The target is 3-hydroxydecanoyl-(ACP) dehydratase from Campylobacter: MSLGDYLPHGTAIIFIDEVLKFEDGRIKTKSVIKEDNKFLFGGKFAMHKTVEMMAQSLGIYDSKMRELKGMKFGLGFLLGSRKFEIFKPFLAAGDEVVIEAACSIQDASGFGVYDCELYVNGELGARATLNVLSPDEEYVKRILDE

The starting design is a 75-residue minibinder: DEDERIVRLARKIARRFRRRHADDPDMTTILGFWVSSENGQVDLLGAQEFPPSDDNDDELDAFLERILEHLRRRR

Computed backbone of the complex, before any changes:
């Protein structure tokens, strides 16, 4: 998976190394924090920045669901977060990060709510509820016409 | 221009979400978005936290202008 030059600071940031499990309503991903990770400052990757790893996991989930439906690629949006809980202050190089996301709400417009948990070397490091929109073309047209 | 269309869409969606949740103290707006591809790849285009606020469009507009500039440079 590649982020290319699309990030605001112009550097590709690839967090997710593999998908451990994918099924309707759930995804589980794994990453190992590399020494050259761009979010390491003084050897520390602040835990609140892991919302980006959660977002990437949800983007992968969305892409796989679209593929199962025979759809072309699409655009997805992270819109908000509720109850972002931090249990460990940072990640370090070599840490194994496992993220599990489960859909609790999904409506026909493409709005979804995902309960995300992040584990660091098997221990809970962060938990959040993320609000996501994965709009179809009809929704996109309606919004742009308003 | 497709890049401008994407950013215009993101602005409208973010503004609707922020207004819908303006009175929700538990909701933190984080605007990020991605493009998924046919081979299952995901390109995260950026994310920024916006404090809970009734109307904070200046920060949103600045963020989206940076995203548009980055999208144009990738061409």
């Amino acid at each position: 998976m590649s982020l290319g030059d699309y990030l605001p600071h112009g550097t590709a940031i690839i967090f997710i190394d593999e998908v451990l499990k994918f099924e309707d309503g759930r995804i589980k991903t794994k990453s190992v924090i590399k020494e050259d990770n761009k979010f390491l400052f003084g050897g520390k990757f602040a835990m609140h920045k892991t919302v980006e790893m959660m977002a990437q996991s949800l983007g992968i989930y969305d892409s796989k669901m679209r593929e199962l439906k025979g759809m072309k690629f699409g655009l997805g949006f992270l819109l908000g977060s509720r109850k972002f809980e931090i249990f460990k202050p940072f990640l370090a190089a070599g840490d194994e990060v496992v993220i599990e996301a489960a859909c609790s709400i999904q409506d026909a417009s493409g709005f979804g709510v995902y309960d995300c948990e992040l584990y660091v070397n098997g221990e809970l490091g962060a938990r959040a509820t993320l609000n996501v929109l994965s709009p179809d073309e009809e929704y996109v047209k309606r919004i742009l016409d308003e | 221009d497709e890049d401008e269309r994407i950013v215009r869409l993101a602005r409208k969606i973010a503004r609707r979400f922020r207004r819908r949740h303006a009175d929700d103290p538990d909701m933190t707006t984080i605007l990020g978005f991605w493009v998924s591809s046919e081979n299952g790849q995901v390109d995260l285009l950026g994310a920024q936290e916006f404090p809970p606020s009734d109307d904070n469009d200046d920060e949103l507009d600045a963020f989206l202008e940076r995203i548009l500039e980055h999208l144009r440079r990738r061409r």

The binder's first strand pairs with the target backbone from Gly74 to Ser81. Its first helix covers a hydrophobic patch that includes target Phe77, Leu79 and Ile143, its second strand faces the target helix bearing Glu52 and Gly59, and its second helix lies near target Pro8. All structures and effects on binding described here are predicted by computation, not measured.

Trial 1 combines Lys12Arg and Leu44Met. Binder Lys12 hydrogen-bonds to the backbone of target Ile143 and Glu146, while Leu44 rests on target Glu52. Predicted affinity is essentially unchanged. The arginine adds target Leu144 and the methionine adds target Gln56, but these conservative swaps probably do much the same job as before. The starting design remains the baseline, the best design so far.

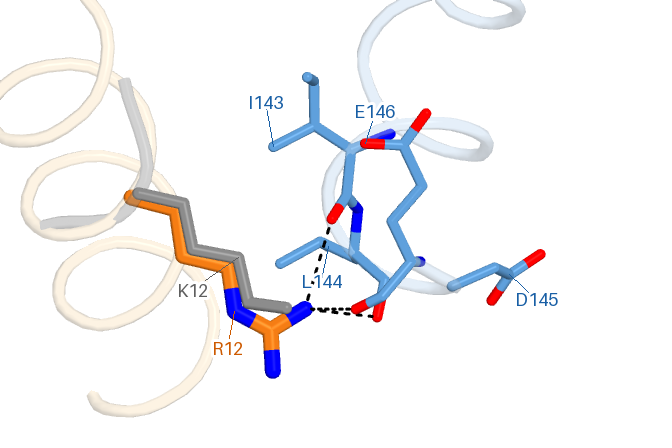
Lys12Arg near target Ile143, Leu144 and Glu146, with the old side chain gray, the new one orange and target residues blue. Throughout, dashed lines are the polar contacts of just the one model drawn; the text counts only contacts that most of the models share.

Trial 2 makes Leu45Pro and His70Arg. Binder Leu45 grazes target Leu7 and Pro8; His70 lies against target Pro8 and His9, hydrogen-bonding to the former's backbone. The variant scores level with the baseline and is set aside. Neither new residue holds a lasting contact, though backbone hydrogen bonds gained elsewhere may compensate.

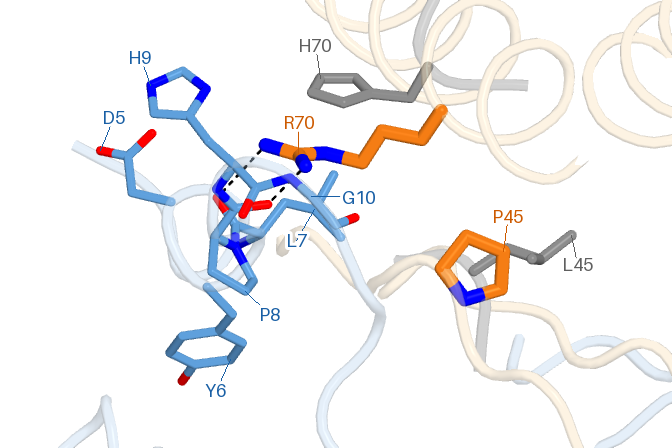
His70Arg and Leu45Pro beside target residues Asp5 to Gly10.

Trial 3 places Thr28Gln and Trp34Tyr in the first strand. Thr28 pairs with target Ser81, and Trp34 nestles among target Leu58, Phe77, Leu78 and Val132. No clear change in affinity is expected, so the baseline stays. Both backbone pairings survive, and a hydrogen bond to target Ser134 may offset the smaller ring's lost hydrophobic contacts.

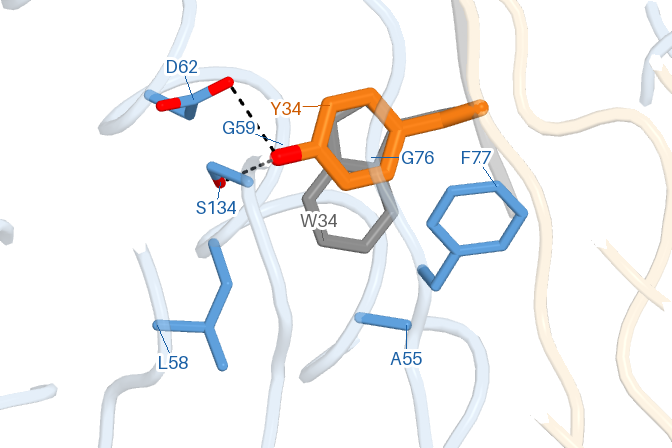
Trp34Tyr among target Leu58, Asp62, Gly76 and Ser134.

Trial 4 alters the first helix with Arg16His and Phe17Leu. Arg16 forms a salt bridge with target Glu146, and Phe17 covers target Leu79, Gly80 and Asn131. The pair scores far below the baseline. The variant cannot be placed reliably on the target, so loss of the charge, the ring or both is only a possible cause.

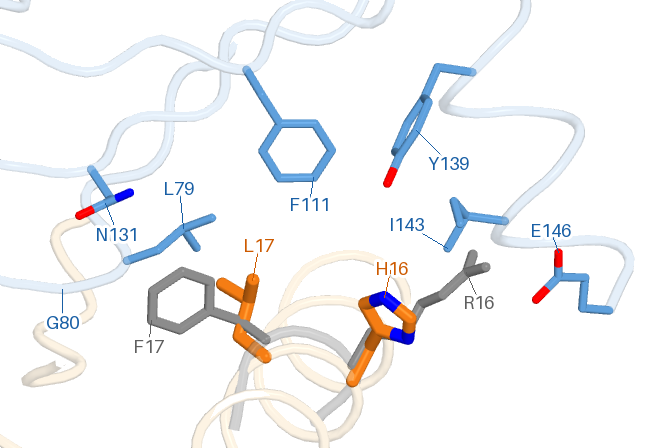
Phe17Leu and Arg16His laid onto the baseline pose, near target Leu79, Asn131, Ile143 and Glu146.

Trial 5 pairs Ala47Ile with His70Arg. Ala47, in the second strand, scarcely reaches target Glu52, and His70 sits against target Pro8 and His9. Predicted affinity is much higher, and this variant becomes the baseline. Ile47 contacts target Val51, Glu52 and Leu78, while Arg70 meets target Gly10. The branched hydrophobe plausibly fills space that alanine left open. Trial 2, where His70Arg brought no net gain, also points toward Ile47, although neither swap is tested alone.

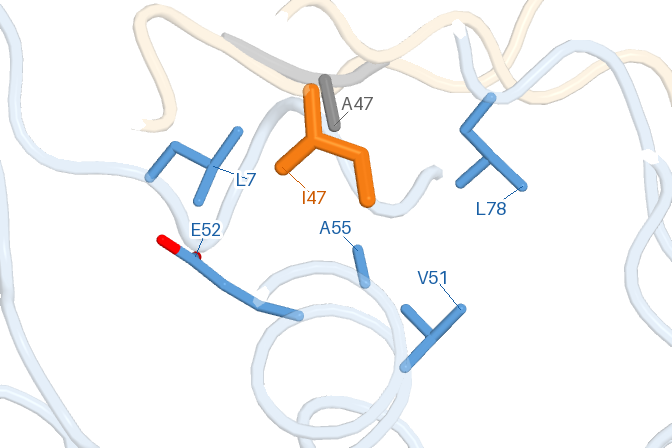
Ala47Ile beside target Val51, Glu52 and Leu78.

Trial 6 introduces Thr29Phe and Ser37Asp. Binder Thr29 brushes target Leu79 and Gly80, and Ser37 has no persistent partner in this baseline. The swaps are expected to enhance affinity, and both are carried forward. Phe29 remains marginal to the interface and Asp37 only skims target Lys72, so the contacts do not explain the gain.

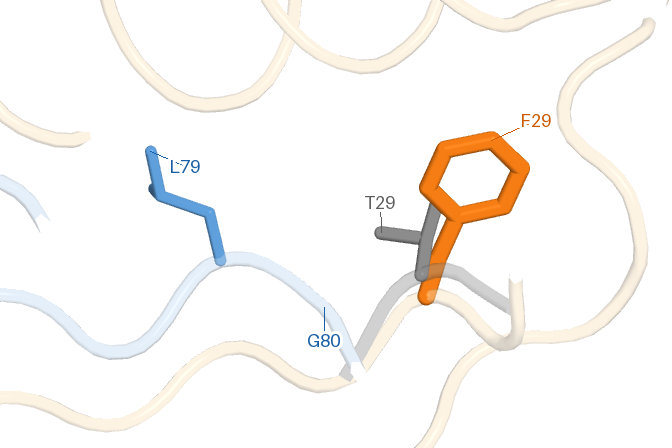
Thr29Phe next to target Leu79 and Gly80.

Trial 7 tests Leu9Trp in the first helix, where the leucine touches target Phe77, Val140, Ile143 and Leu144. It scores about even with the baseline and is not kept. The indole reaches target Leu133 and Pro135 and hydrogen-bonds to Tyr139, but two other binder residues lose hydrogen bonds to the target backbone, perhaps cancelling the benefit.

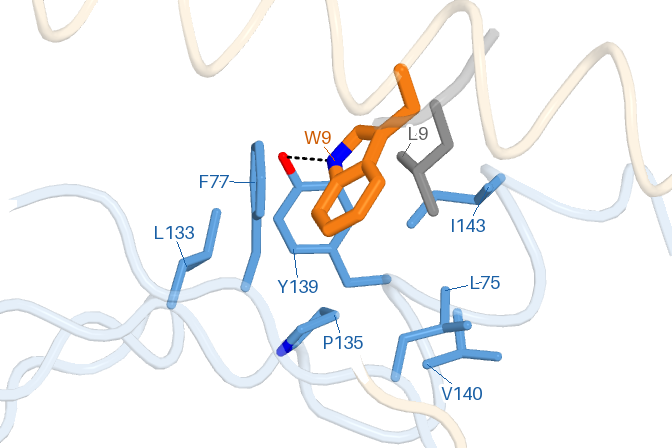
Leu9Trp among target Phe77, Leu133, Pro135 and Tyr139.

Trial 8 makes Gly32Lys and Arg66Phe. Binder Gly32 pairs with the backbone of target Leu78, and Arg66 forms a salt bridge with target Asp5. Predicted affinity is lower. Lys32 gains a salt bridge to target Glu52, but Phe66 finds no partner and binder Ile30 loses its backbone bond to target Gly80. Either loss could outweigh the new charge pair.

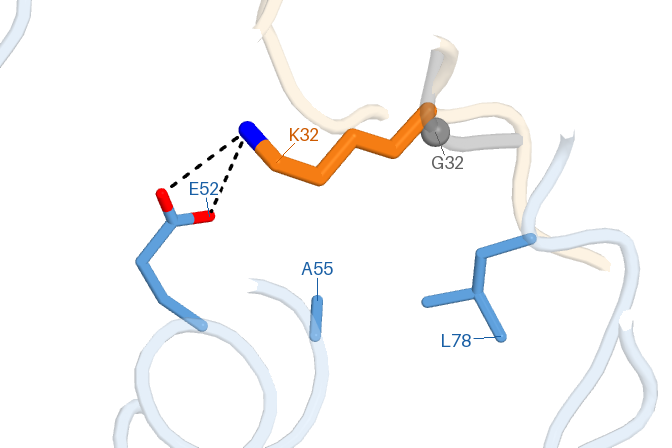
Gly32Lys with target Glu52, Ala55 and Leu78.

Trial 9 combines Met27Phe and Gly32Ala in the first strand, where Met27 lies on target Gly80 and Gly32 pairs with target Leu78. These swaps are expected to reduce affinity sharply. Phe27 keeps the same partner. Ala32 now presses on target Leu78, while binder Ile47 loses that contact and binder Ile30 loses a backbone bond. Even a methyl group may crowd this spot, though the phenylalanine could share responsibility.

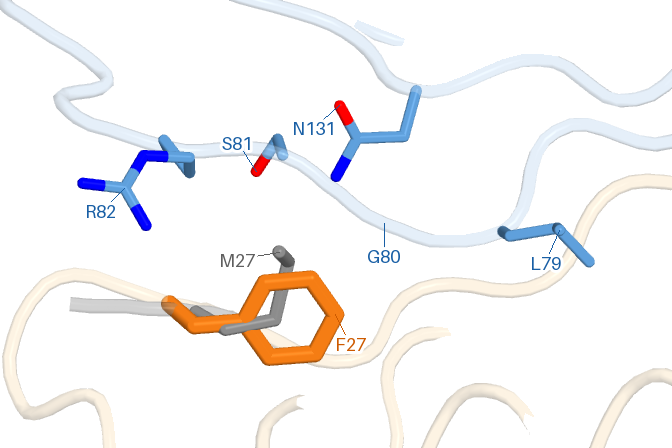
Met27Phe near target Gly80, Ser81, Arg82 and Asn131.

Trial 10 applies Ile13Arg to a helix residue touching target Phe77, Leu79 and Leu133. Predicted affinity holds steady, and the baseline is retained. Of those partners the arginine keeps only Leu133; a new backbone bond between binder Asp26 and target Lys83 may help make up the difference.

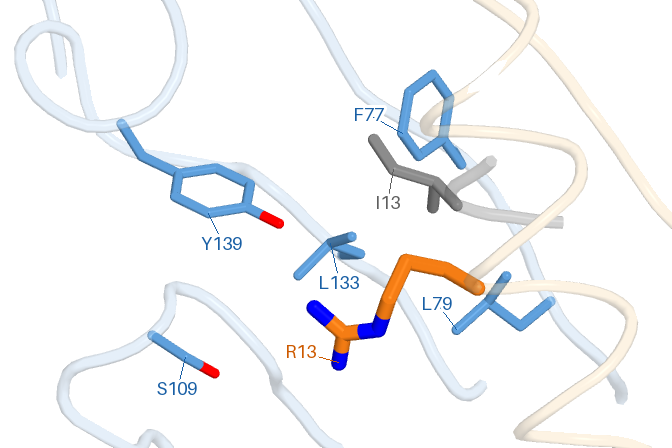
Ile13Arg facing target Phe77, Leu79 and Leu133.

Trial 11 brings in Lys12Trp and Leu31Trp. Binder Lys12 hydrogen-bonds to the target's C-terminal backbone, and Leu31 lightly touches target Leu78 and Leu79. The variant scores well below the baseline. Trp12 still meets target Ile143 but loses the hydrogen bonds that lysine and arginine both make. Trp31 settles on target Leu79, and binder Phe17 leaves target Gly80. Lost polar contacts and added bulk may both contribute to the large drop.

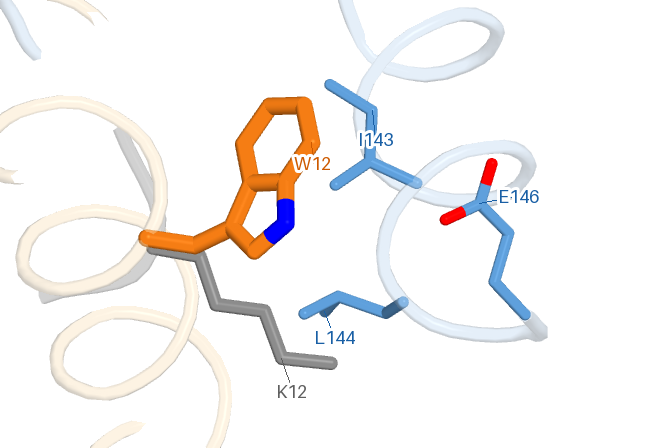
Lys12Trp beside target Ile143, Leu144 and Glu146.

Trial 12 makes Gly32Met and Gly40Gln, replacing glycines whose backbones bond to target Leu78 and Ser63, respectively. The pair is expected to reduce affinity. Met32 contacts target Ala55 and Leu78, and Gln40 trades its hydrogen bond for contact with target Glu67. Binder Ile30 again loses a backbone bond, as in every variant with a side chain at position 32, which suggests strained strand pairing.

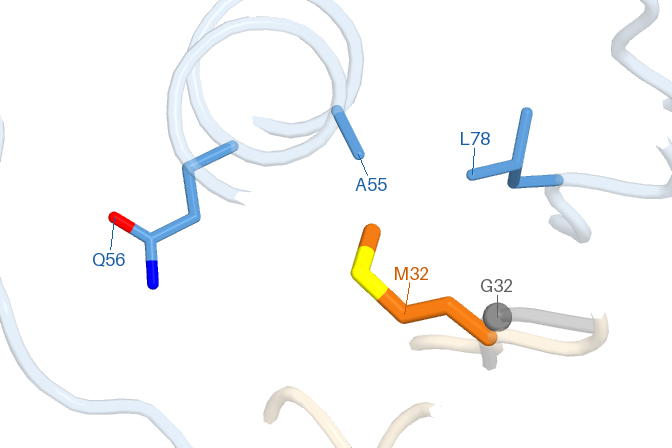
Gly32Met with target Ala55, Gln56 and Leu78.

Trial 13 tests Phe33Val in the first strand, where the ring lies on target Leu75 and Phe77. The variant scores above the baseline and replaces it. Valine keeps only target Phe77, while binder Arg16 gains contact with target Ile143. A compact, β-branched residue suits a strand and may let the neighbouring helix settle more comfortably.

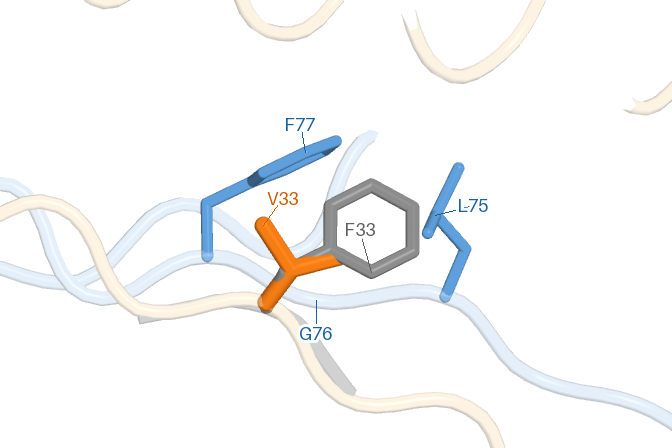
Phe33Val alongside target Leu75, Gly76 and Phe77.

Trial 14 pairs Asp24Tyr with Val42Asn. Asp24, in a binder loop, forms a salt bridge with target Arg82, and Val42 rests on target Gly59 and Ile60. Predicted affinity is far lower. Tyr24 has no stable contact, whereas Asn42 adds hydrogen bonds to target Gly59 and Ser63. These may not repay the lost salt bridge or the cost of stripping water from the amide.

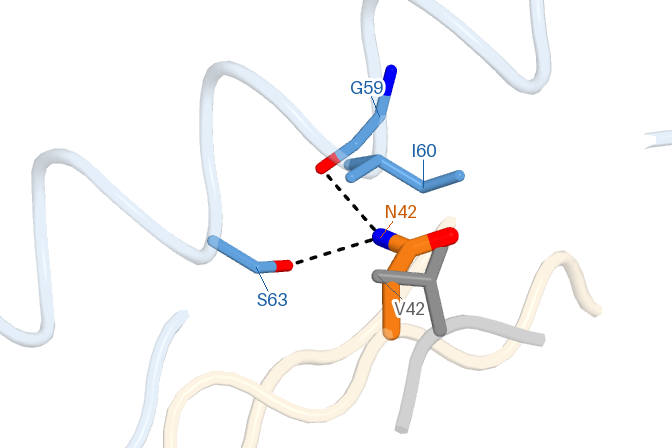
Val42Asn near target Gly59, Ile60 and Ser63.

Trial 15 introduces Ala10Trp and Leu31Ile. Binder Ala10 sits against target Phe77, and Leu31 skims target Phe77 to Leu79. A large reduction in affinity is expected. Trp10 touches target Leu75 and Phe77 and Ile31 touches target Leu79, but binder Leu9 and Phe17 each lose a contact. The indole may wedge the helix out of place, although its effect is not isolated.

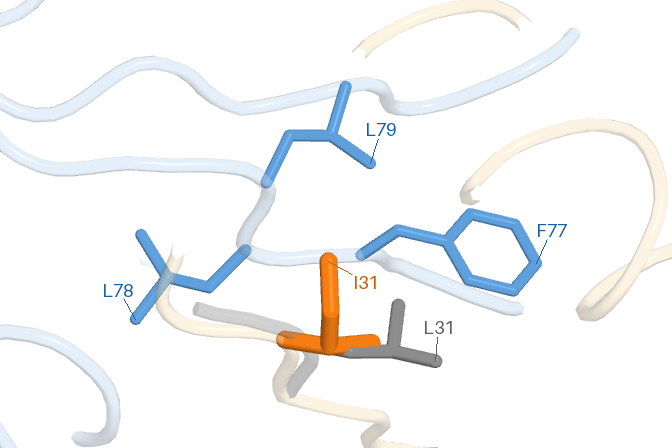
Leu31Ile beside target Phe77, Leu78 and Leu79.

Trial 16 makes Phe17Gln and Asp43Tyr. Binder Phe17 spans target Leu79, Gly80 and Asn131, while Asp43 just reaches target Ala12. The variant scores below the baseline. Gln17 retains only target Leu79, and Tyr43 has no consistent partner. Together with trial 4, this suggests that the flat aromatic face at position 17 is useful.

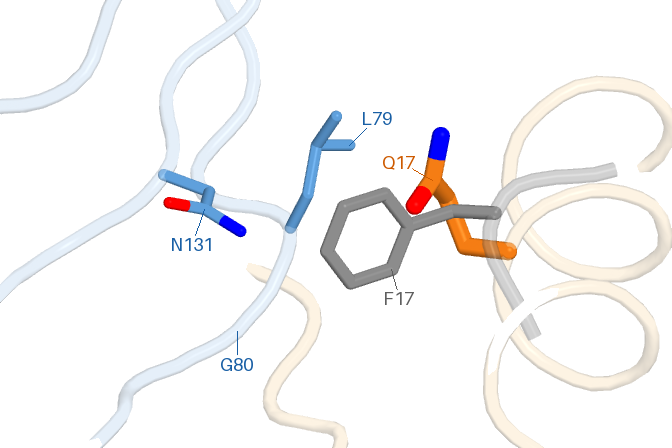
Phe17Gln with target Leu79, Gly80 and Asn131.

Trial 17 combines Arg5Trp and Arg70Lys. Binder Arg5 leans on target Leu144, and Arg70 now only grazes the loop around target Gly10. Predicted affinity is about the same, and the baseline stands. Trp5 adds target Leu75 and Val140, and Lys70 hydrogen-bonds to the backbone of target Gly10. These peripheral contacts may be too exposed to matter much.

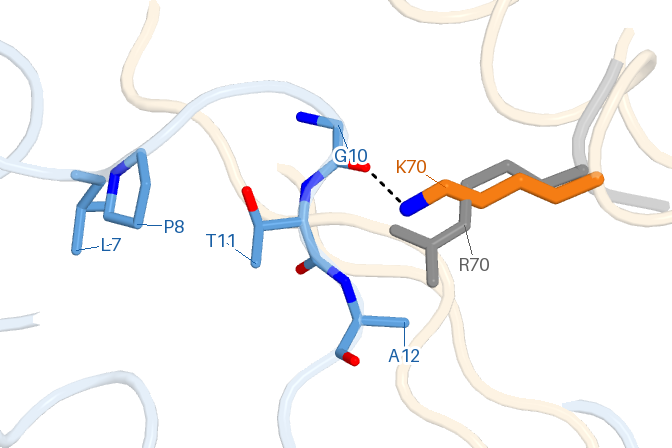
Arg70Lys near target Pro8, Gly10 and Thr11.

The best design is that of trial 13, which carries Thr29Phe, Phe33Val, Ser37Asp, Ala47Ile and His70Arg. It has a confidently modelled interface and scores far above the start: DEDERIVRLARKIARRFRRRHADDPDMTFILGVWVSDENGQVDLLGIQEFPPSDDNDDELDAFLERILERLRRRR

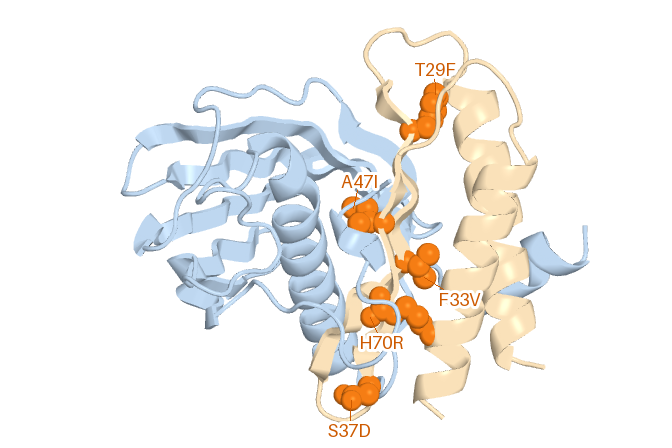
The final complex, with the target pale blue, the binder pale orange and side chains that differ from the start as orange spheres.

The predictions favor a binder strand that pairs with the target backbone through positions 28, 30, 32, 34 and 36, with glycine at 32, valine rather than phenylalanine at 33 and an aromatic residue at 34. Around it, they favor isoleucine at 47 against target Val51 and Leu78, valine at 42, and a helix presenting small Ala10, a hydrophobe at 9 and aromatic Phe17 to the patch around target Phe77 and Leu79. At the edges, they favor basic residues at 12 and 16 for the target's C terminus and aspartate at 24 for target Arg82. Most of these preferences are inferred from paired swaps. With that caveat, the predictions argue against adding bulk at binder positions 10, 31 or 32 and against giving up salt bridges, even when the replacement design makes new contacts.